Supplementary note: computed effects of mutations in a 70-residue minibinder against a bacterial guanylate kinase

The target is guanylate kinase from Lactobacillaceae, an enzyme that transfers a phosphate from ATP to GMP; the sequence shown may be one domain of it. Target sequence: MDAKKLIVITGPSGSGKTSLRDYVIDKYHAAKVITHTTRAPRDGEQNGIDYYFENNESFNQLHLLEHVEYSHAKYGSSMEGINEAWNKNDLAIIVLDTLGAATYKEKLGDQAIVLFVQVNDPVILRERMIKRGDDIERVNQRICSNEYKRDIEIPDNLKDVSTIIENNDWQKAQKQVDELIKTI

The site combines several kinds of surface. A glycine-rich loop (G11 to G16) runs into a helix carrying K17 and T18. Beside it lie the aromatic residues Y51, Y70 and Y75, the basic residues R21, R39 and R42, and the acidic residues E45 and E66. Further along, R128, R132 and R142 stand near D151. The binder is a small helical protein whose helix 1 supplies most of the starting contacts. Starting binder sequence: MDFDPDEFRELLSFGQRHGFSDEEIEAFFDYLAERGITSEEQLEANASDIYELIALFEEVGRGYDLALAR

Backbone model:
Amino acid sequence: MDAKKLIVITGPSGSGKTSLRDYVIDKYHAAKVITHTTRAPRDGEQNGIDYYFENNESFNQLHLLEHVEYSHAKYGSSMEGINEAWNKNDLAIIVLDTLGAATYKEKLGDQAIVLFVQVNDPVILRERMIKRGDDIERVNQRICSNEYKRDIEIPDNLKDVSTIIENNDWQKAQKQVDELIKTI
Amino acid sequence: MDFDPDEFRELLSFGQRHGFSDEEIEAFFDYLAERGITSEEQLEANASDIYELIALFEEVGRGYDLALAR
């Protein structure tokens, strides 16, 4: 039984992933995994808080689990960053896209607890769009489209290894996570 | 003031997955900064679903004009 666990939060944009991350950090003192970048720090950013700020050589020495390039800079997460989080608390947490989450589950096995956060109640989705004044026929067309379904549905490679968190109601989503953490 | 690193990675991944170039994604982040939008919560008030987010990326990054009601 390994005491060190990493909650990996993933899911579609707008599902409340970072709100859920912050809830777990605040309530359970989960250690946020700090990721790496080769871009220079901006005003107010601190090494070891916002990012580990790397140069090209130190970034290339990392044991990366995933990384991307954007605007001539590299961004990634690493075993070193995960281990630093685990030095602070046996429970660590990270937010990743679904490809990164799948990679984490493959590489970390039972230590990675993948949460797929979604809003899948069409009544709630319509209410949000109508509240901002969107045309209801356009709203209905969007919810039924194949592109919407592709972006909101759990990918096949995560279906058997993830816990689905339904964030149709924030308090219920919190309770679902609370029950999950009791079993870790 | 910039997005939380996790929120930044989410929006970057979304833009890349939907076929936007670095230049288009950079224009999108510049647009958000100009409007004081620095969090997913603030962004949700302006683009609350994936279609509105794609449309915003297209308007800002590719120059489509969504400001004209059509």

All structures and outcomes here are computed, not measured: a structure prediction model's view of the interface, rather than an assay, decides how each mutant fares. Every mutant is built from the current lead, which at first is the starting binder.

The first mutant carries L12→I. In helix 1 of the binder, L12 packs against the target's Y70. Per the model, binding after L12→I moves far downward relative to the current lead, which stays in place. I12 still packs on Y70, but the pose shifts and D4 of the binder loses its salt bridges with R21 and K32. Those lost charge pairs may matter more than the small change in side-chain shape.

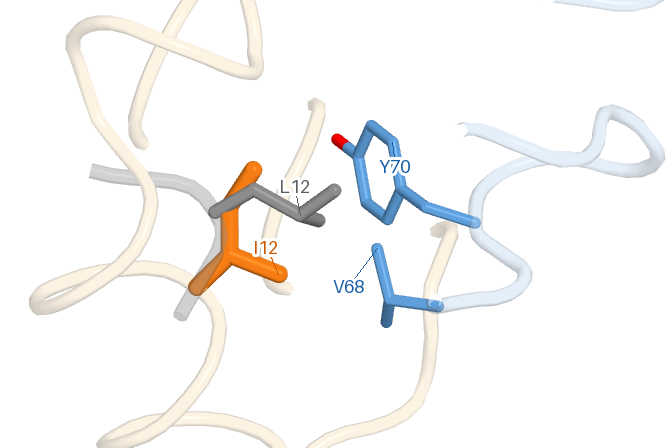
Close-up of L12→I with target residues V68 and Y70; the old side chain is gray, the new one orange and the target's residues blue. Throughout, dashed lines are the polar contacts of just the one model drawn; the description keeps to bonds found in a majority of the models.

The next mutant combines P5→Y, F8→I, R9→Y and F29→Y. In helix 1, P5 packs on D50 and Y51, F8 packs on Y70 and Y75, and R9 pairs with E66 while packing on Y75; F29, in helix 2, only grazes Y70. With these four mutations, the binder is predicted to grip the target much worse, and the current lead is kept. The model offers no trustworthy placement, so the contacts cannot say which mutation is responsible. Losing R9's positive charge opposite E66 is one plausible cost.

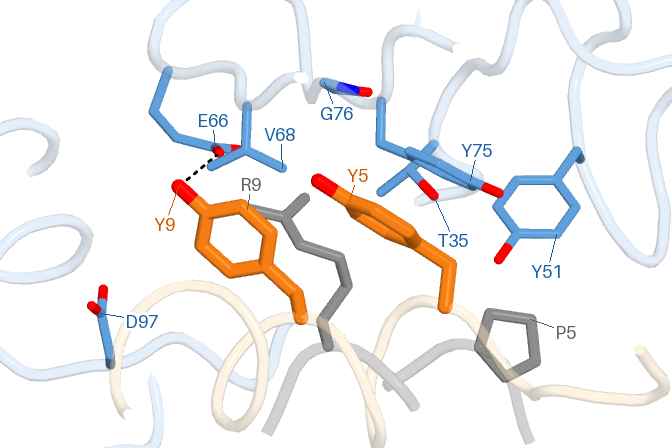
Close-up of P5→Y and R9→Y with target residues T35, Y51, E66, V68, Y75, G76 and D97.

Another mutant carries S13→Y, Q16→E, D22→V and E44→D. S13 hydrogen-bonds to D97, the Q16 side chain hydrogen-bonds to the backbone of E69, D22 packs on Y70 and bonds to the backbone of S71, and E44 in helix 3 forms a salt bridge with R128. Carrying these mutations, the binder is predicted to attach far less firmly, so the lead does not change. Y13 still packs on D97, but the polar contacts at all four positions disappear. This shared loss probably contributes, though no single mutation can be blamed.

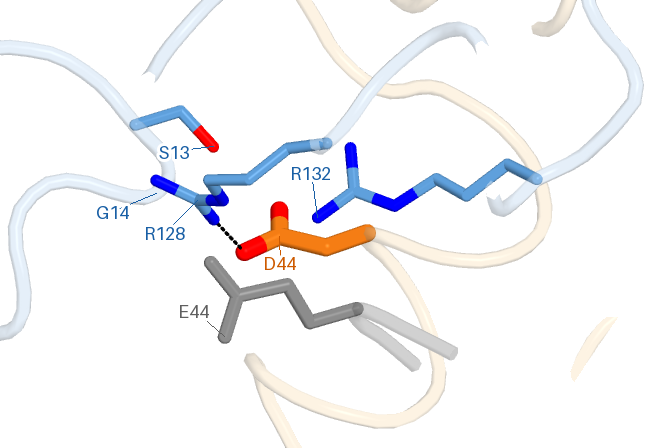
Close-up of E44→D with target residues S13, G14, R128 and R132.

Next come D2→T, E7→D, E10→P and E40→K. D2, in the N-terminal loop, pairs with R42 but sits near the like-charged E45. E7 hydrogen-bonds to T18, E10 bonds to S13 and pairs with K17, and E40 in helix 3 lightly touches G14, K17 and T18. Per the model, binding after this set moves far downward relative to the current lead, which is retained. No reliable pose emerges. Proline at 10 removes the charge that meets K17, and lysine at 40 brings a positive charge towards the same residue; either could hurt.

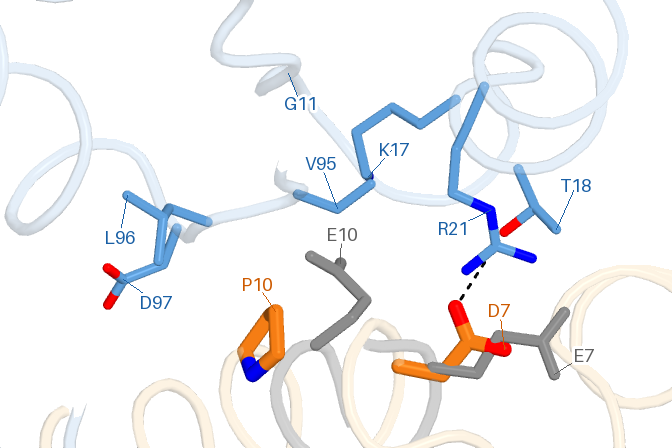
Close-up of E10→P and E7→D with target residues G11, K17, T18, R21, V95, L96 and D97.

The following mutant has P5→F, E7→Y, R9→N and I54→H. The first three replace the contacts already described with D50 and Y51, T18, and E66 and Y75; I54, in helix 4, has no steady contact with the target. With this set, the binder is predicted to grip the target much worse, and the lead stands. Again the pose is not dependable. Asparagine has no charge to offer E66, which may be part of the loss.

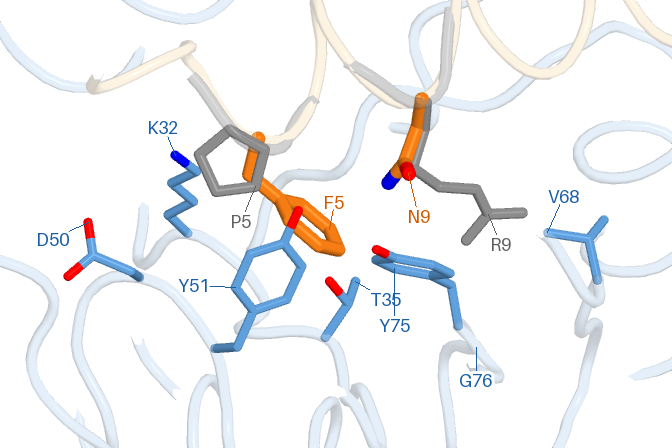
Close-up of R9→N and P5→F, laid onto the earlier design's pose, with target residues K32, T35, D50, Y51, V68, Y75 and G76.

D4→K, E10→K, L12→V and Y51→L are tried together next. D4 pairs with R21 and K32, E10 with K17, and L12 packs on Y70. The binder's Y51, in helix 4, packs on the target's R142, E147 and Y148. Carrying these mutations, the binder is predicted to attach far less firmly, and the lead is unchanged. The model cannot place the interface with confidence, but two new lysines facing basic target residues would be expected to repel them.

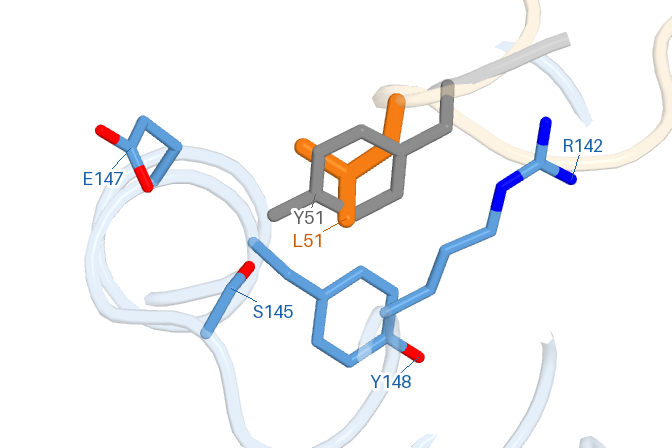
Close-up of Y51→L with target residues R142, S145, E147 and Y148.

A single mutation, I50→P, comes next. I50 sits in helix 4 and packs on D151. Per the model, binding after I50→P moves far downward relative to the current lead, which remains. There is no dependable pose, so the contacts do not explain the result.

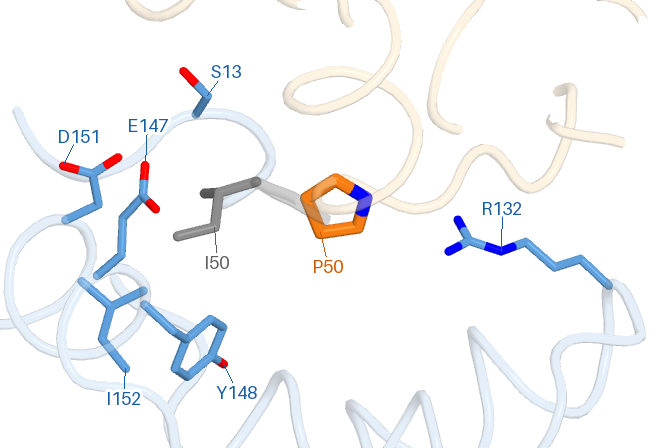
Close-up of I50→P, laid onto the earlier design's pose, with target residues S13, R132, E147, Y148, D151 and I152.

The next mutant joins E7→I, E10→Y, Y51→A and E52→I. E52, in helix 4, forms salt bridges with R132 and R142 but lies near the like-charged D134; the other three keep the contacts given above. With these mutations, the binder is predicted to grip the target much worse, and the lead holds. Y10 packs on S13, K17 and D97, and E40 gains hydrogen bonds to the backbone of G16 and K17. However, A51 hardly reaches R142 and I52 touches nothing steadily, so losing the helix 4 contacts may outweigh those gains.

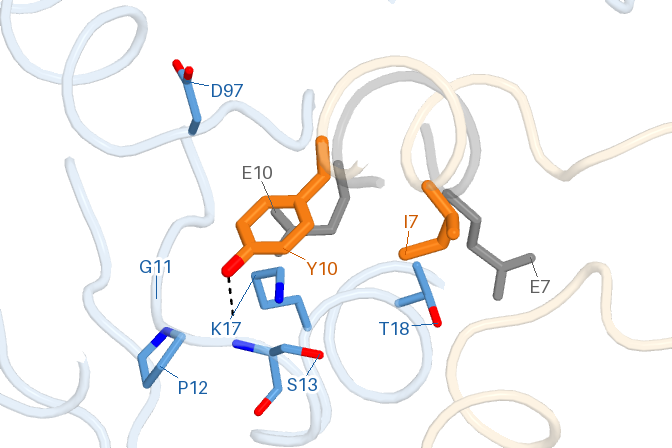
Close-up of E10→Y and E7→I with target residues G11, P12, S13, K17, T18 and D97.

M1→E, H18→N, D49→E and I50→D follow. M1 and H18 have no steady target contact, while D49 packs on M129 and I50 on D151. Carrying this set, the binder is predicted to attach far less firmly, and the lead is kept. The pose is different, with E49 only brushing K149 and D50 making no steady contact. An acidic residue at 50 would face the acidic D151, a likely mismatch.

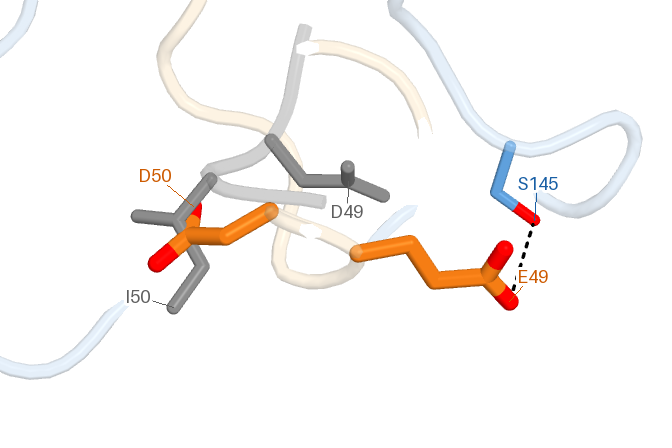
Close-up of D49→E and I50→D, with the old binder laid onto the new pose, and target residue S145.

Another mutant carries F14→V, Q16→N, E26→D and E40→Q. F14 barely meets S13, Q16 bonds to the backbone of E69, the backbone of E26 bonds to Y70, and E40 lightly touches G14, K17 and T18. Per the model, binding after these mutations moves far downward relative to the current lead, which stays. In a different pose, V14 packs on V68 and Q40 reaches Y70 and S71, but N16 and D26 lose their contacts. Those lost hydrogen bonds may contribute.

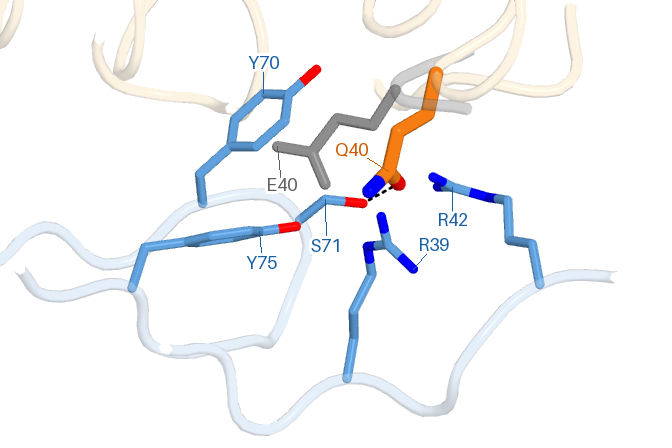
Close-up of E40→Q, with the old binder laid onto the new pose, and target residues R39, R42, Y70, S71 and Y75.

D6→Y is tested alone. D6, in helix 1, pairs with R21 and packs on V95. With D6→Y, the binder is predicted to grip the target much worse, and the lead is unchanged. Y6 packs on T35, Y51, V68 and Y75 and bonds to E66, yet the pose shifts and the salt bridges from D4 and D6 to R21 vanish. The added aromatic contact apparently does not repay the lost charge pairing.

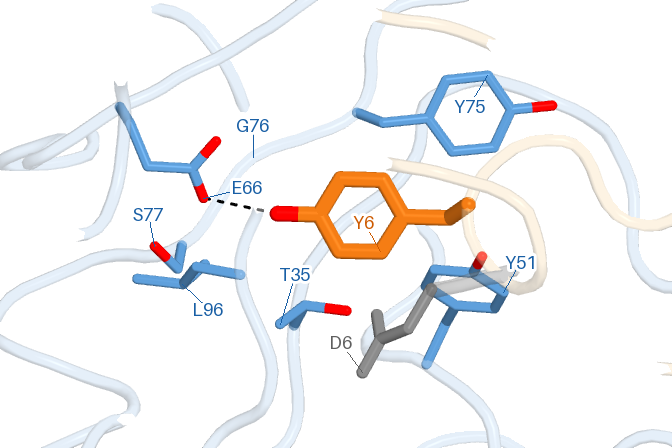
Close-up of D6→Y, with the old binder laid onto the new pose, and target residues T35, Y51, E66, Y75, G76, S77 and L96.

F8→E is also tested alone. F8 packs on Y70 and Y75. Carrying F8→E, the binder is predicted to attach less firmly, a plain rather than large drop, and the lead remains. E8 pairs with R39 and R42 and bonds to Y51, but it sits near E45, and D2 loses its salt bridge with R42. The new pairing seems partly to replace an old one, at the expense of aromatic packing.

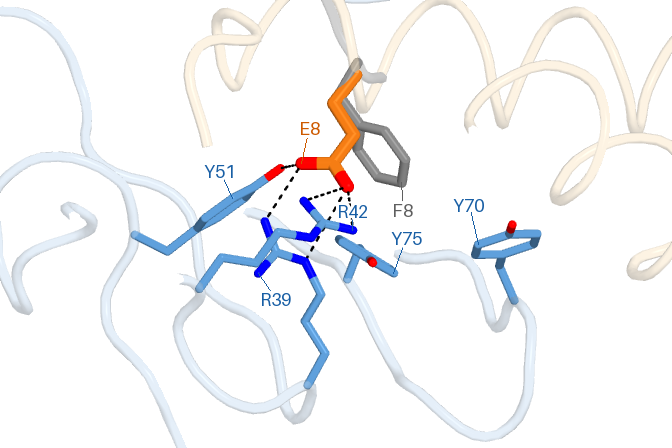
Close-up of F8→E with target residues R39, R42, Y51, Y70 and Y75.

The next mutant combines D2→P, F8→E, L12→I and I50→P, replacing the contacts of D2 with R42, F8 with Y70 and Y75, L12 with Y70, and I50 with D151. Per the model, binding after this set moves upward relative to the current lead, and the mutant becomes the new lead. P2 packs on G44 and E45, E8 pairs with R39 and R42, I12 packs on Y70 and Y75, and P50 packs on D151 and I152. Removing D2's charge from beside E45 may help, but only the combination is shown to work: the other three mutations each lower the prediction when made alone in the starting binder.

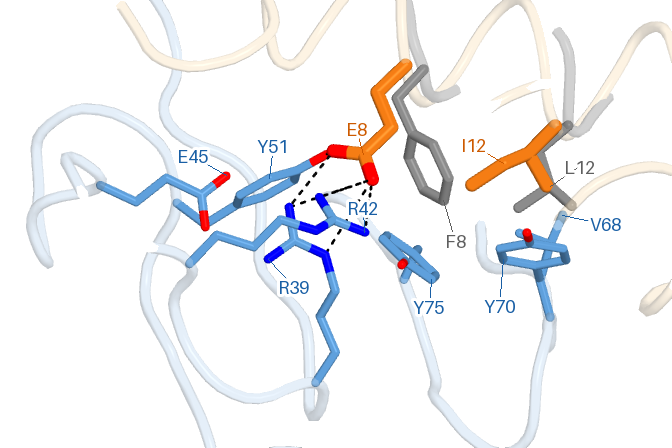
Close-up of F8→E and L12→I with target residues R39, R42, E45, Y51, V68, Y70 and Y75.

S48→P is made in this lead. S48, in the loop before helix 4, lightly touches S13, G14 and R128. With S48→P, the binder is predicted to grip the target about the same, and the lead is not replaced. P48 keeps the same light touches, which fits the small effect, although E10 loses its hydrogen bond to S13.

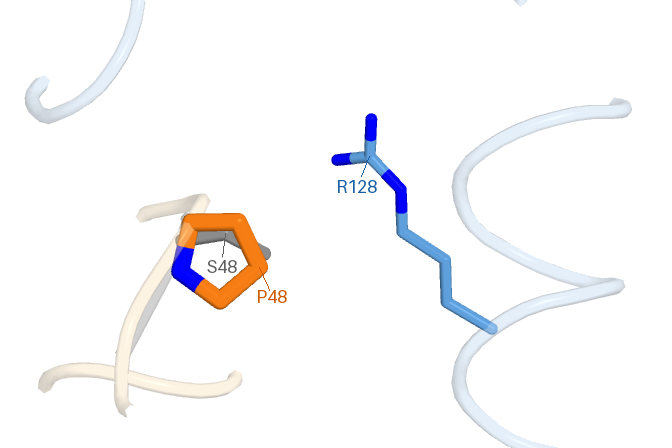
Close-up of S48→P with target residue R128.

D22→L, E40→K, E44→K and E52→S come together next. D22 contacts Y70 and S71, E44 barely meets G14, and E52 pairs with R132. In this lead E40 is well engaged, bonding to T18 and to the backbone of G16, K17 and T18. Carrying these mutations, the binder is predicted to attach far less firmly, and the lead stays. K40 only brushes G14, and S52 barely reaches D134. Lysine at 40 would repel K17, a likely part of the loss.

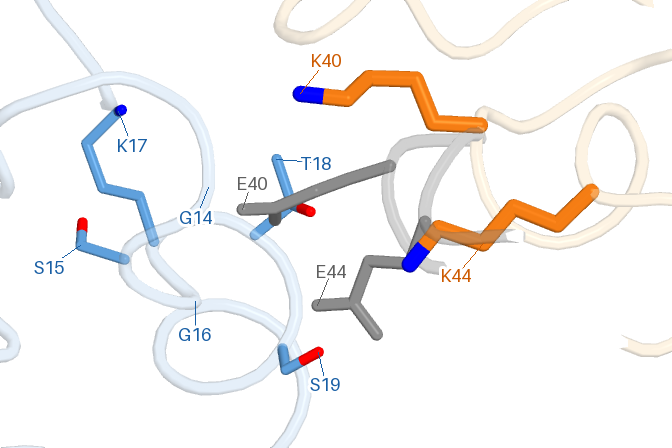
Close-up of E40→K and E44→K with target residues G14, S15, G16, K17, T18 and S19.

E10→Y now appears alone. E10 bonds to S13 and pairs with K17. Per the model, binding after E10→Y moves upward relative to the current lead, and this mutant takes over as lead. Y10 bonds to the backbone of G11 and S13 and packs on S13, K17 and D97. The broader aromatic side chain probably gains more contact than the lost charge pair gave.

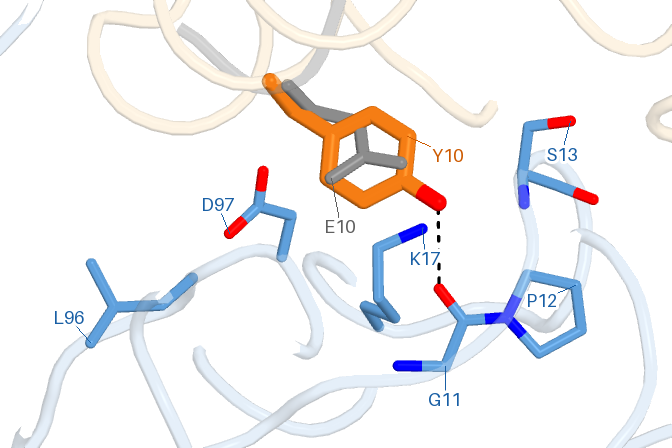
Close-up of E10→Y with target residues G11, P12, S13, K17, L96 and D97.

The next mutant carries P2→R, E8→D, E40→A and E52→K. P2 packs on G44, E45 and D50; E8 pairs with R39 and R42; E40 pairs with K17 and bonds along the backbone from G14 to T18; E52 pairs with R132. With this set, the binder is predicted to grip the target much worse, and the lead is kept. R2 pairs with D50 and D8 keeps E8's contacts, but A40 retains only packing on T18, and K52 brings a like charge to R132. The losses at 40 and 52 are the likelier causes, though they are not separated.

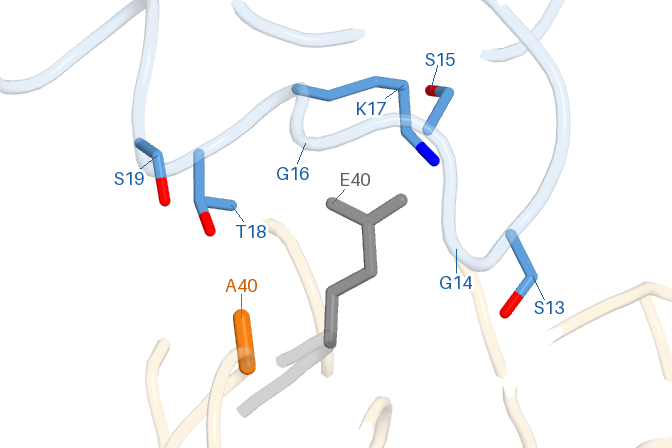
Close-up of E40→A with target residues S13, G14, S15, G16, K17, T18 and S19.

I12→V follows. I12 packs on V68, Y70 and Y75. Carrying I12→V, the binder is predicted to attach with about equal firmness, so the lead stands. V12 keeps only Y70, while F29 gains packing on the same tyrosine, which may compensate.

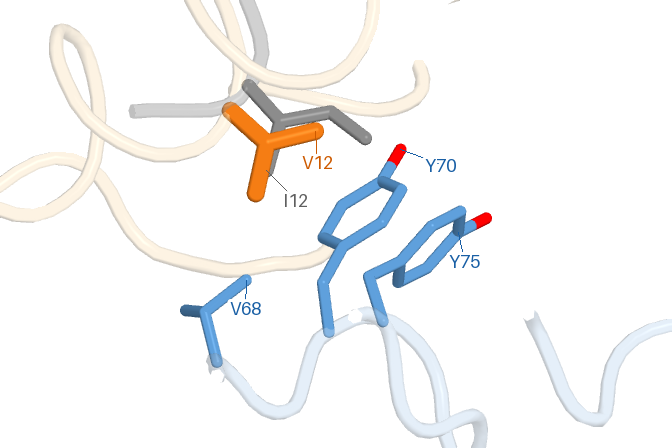
Close-up of I12→V with target residues V68, Y70 and Y75.

The overall best is therefore the lead carrying D2→P, F8→E, E10→Y, L12→I and I50→P, predicted to bind far better than the starting binder. Final binder sequence: MPFDPDEERYLISFGQRHGFSDEEIEAFFDYLAERGITSEEQLEANASDPYELIALFEEVGRGYDLALAR

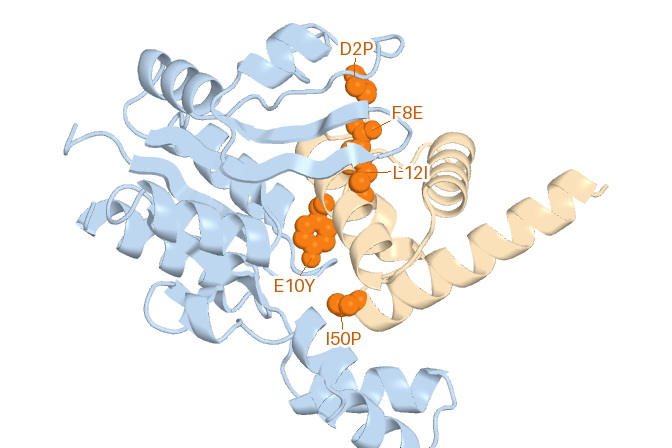
The whole final complex, with the target pale blue, the binder pale orange and the side chains that differ from the start shown as orange spheres.

Taken together, the predictions favor a binder that matches each part of this site with its own chemistry. Against the glycine-rich loop and K17, they favor an acidic residue at 40, where glutamate can pair with K17 and bond to the loop's backbone; lysine, glutamine and alanine there all occur in much weaker sets. Tyrosine at 10 suits the neighboring surface in the later lead, but not in the earlier set that also changes helix 4. Acidic residues at 4 and 6 answer R21, and replacing D6 with tyrosine alone is costly. Glutamate at 8 answers R39 and R42, but its benefit appears only in combination. R9 faces E66, and both sets that remove its charge fare badly. Position 12 wants a modest aliphatic side chain against Y70, with isoleucine and valine nearly equivalent in the final context. In helix 4, E52 pairs with R132 and Y51 packs by R132 and R142; sets that replace either do poorly, though never in isolation. Proline at 50 works only within the improved combination. What to avoid is positive charge facing K17 or R132, and trading established salt bridges for extra aromatic contact. Since several mutations change value with their surroundings, each is best judged again whenever the lead changes.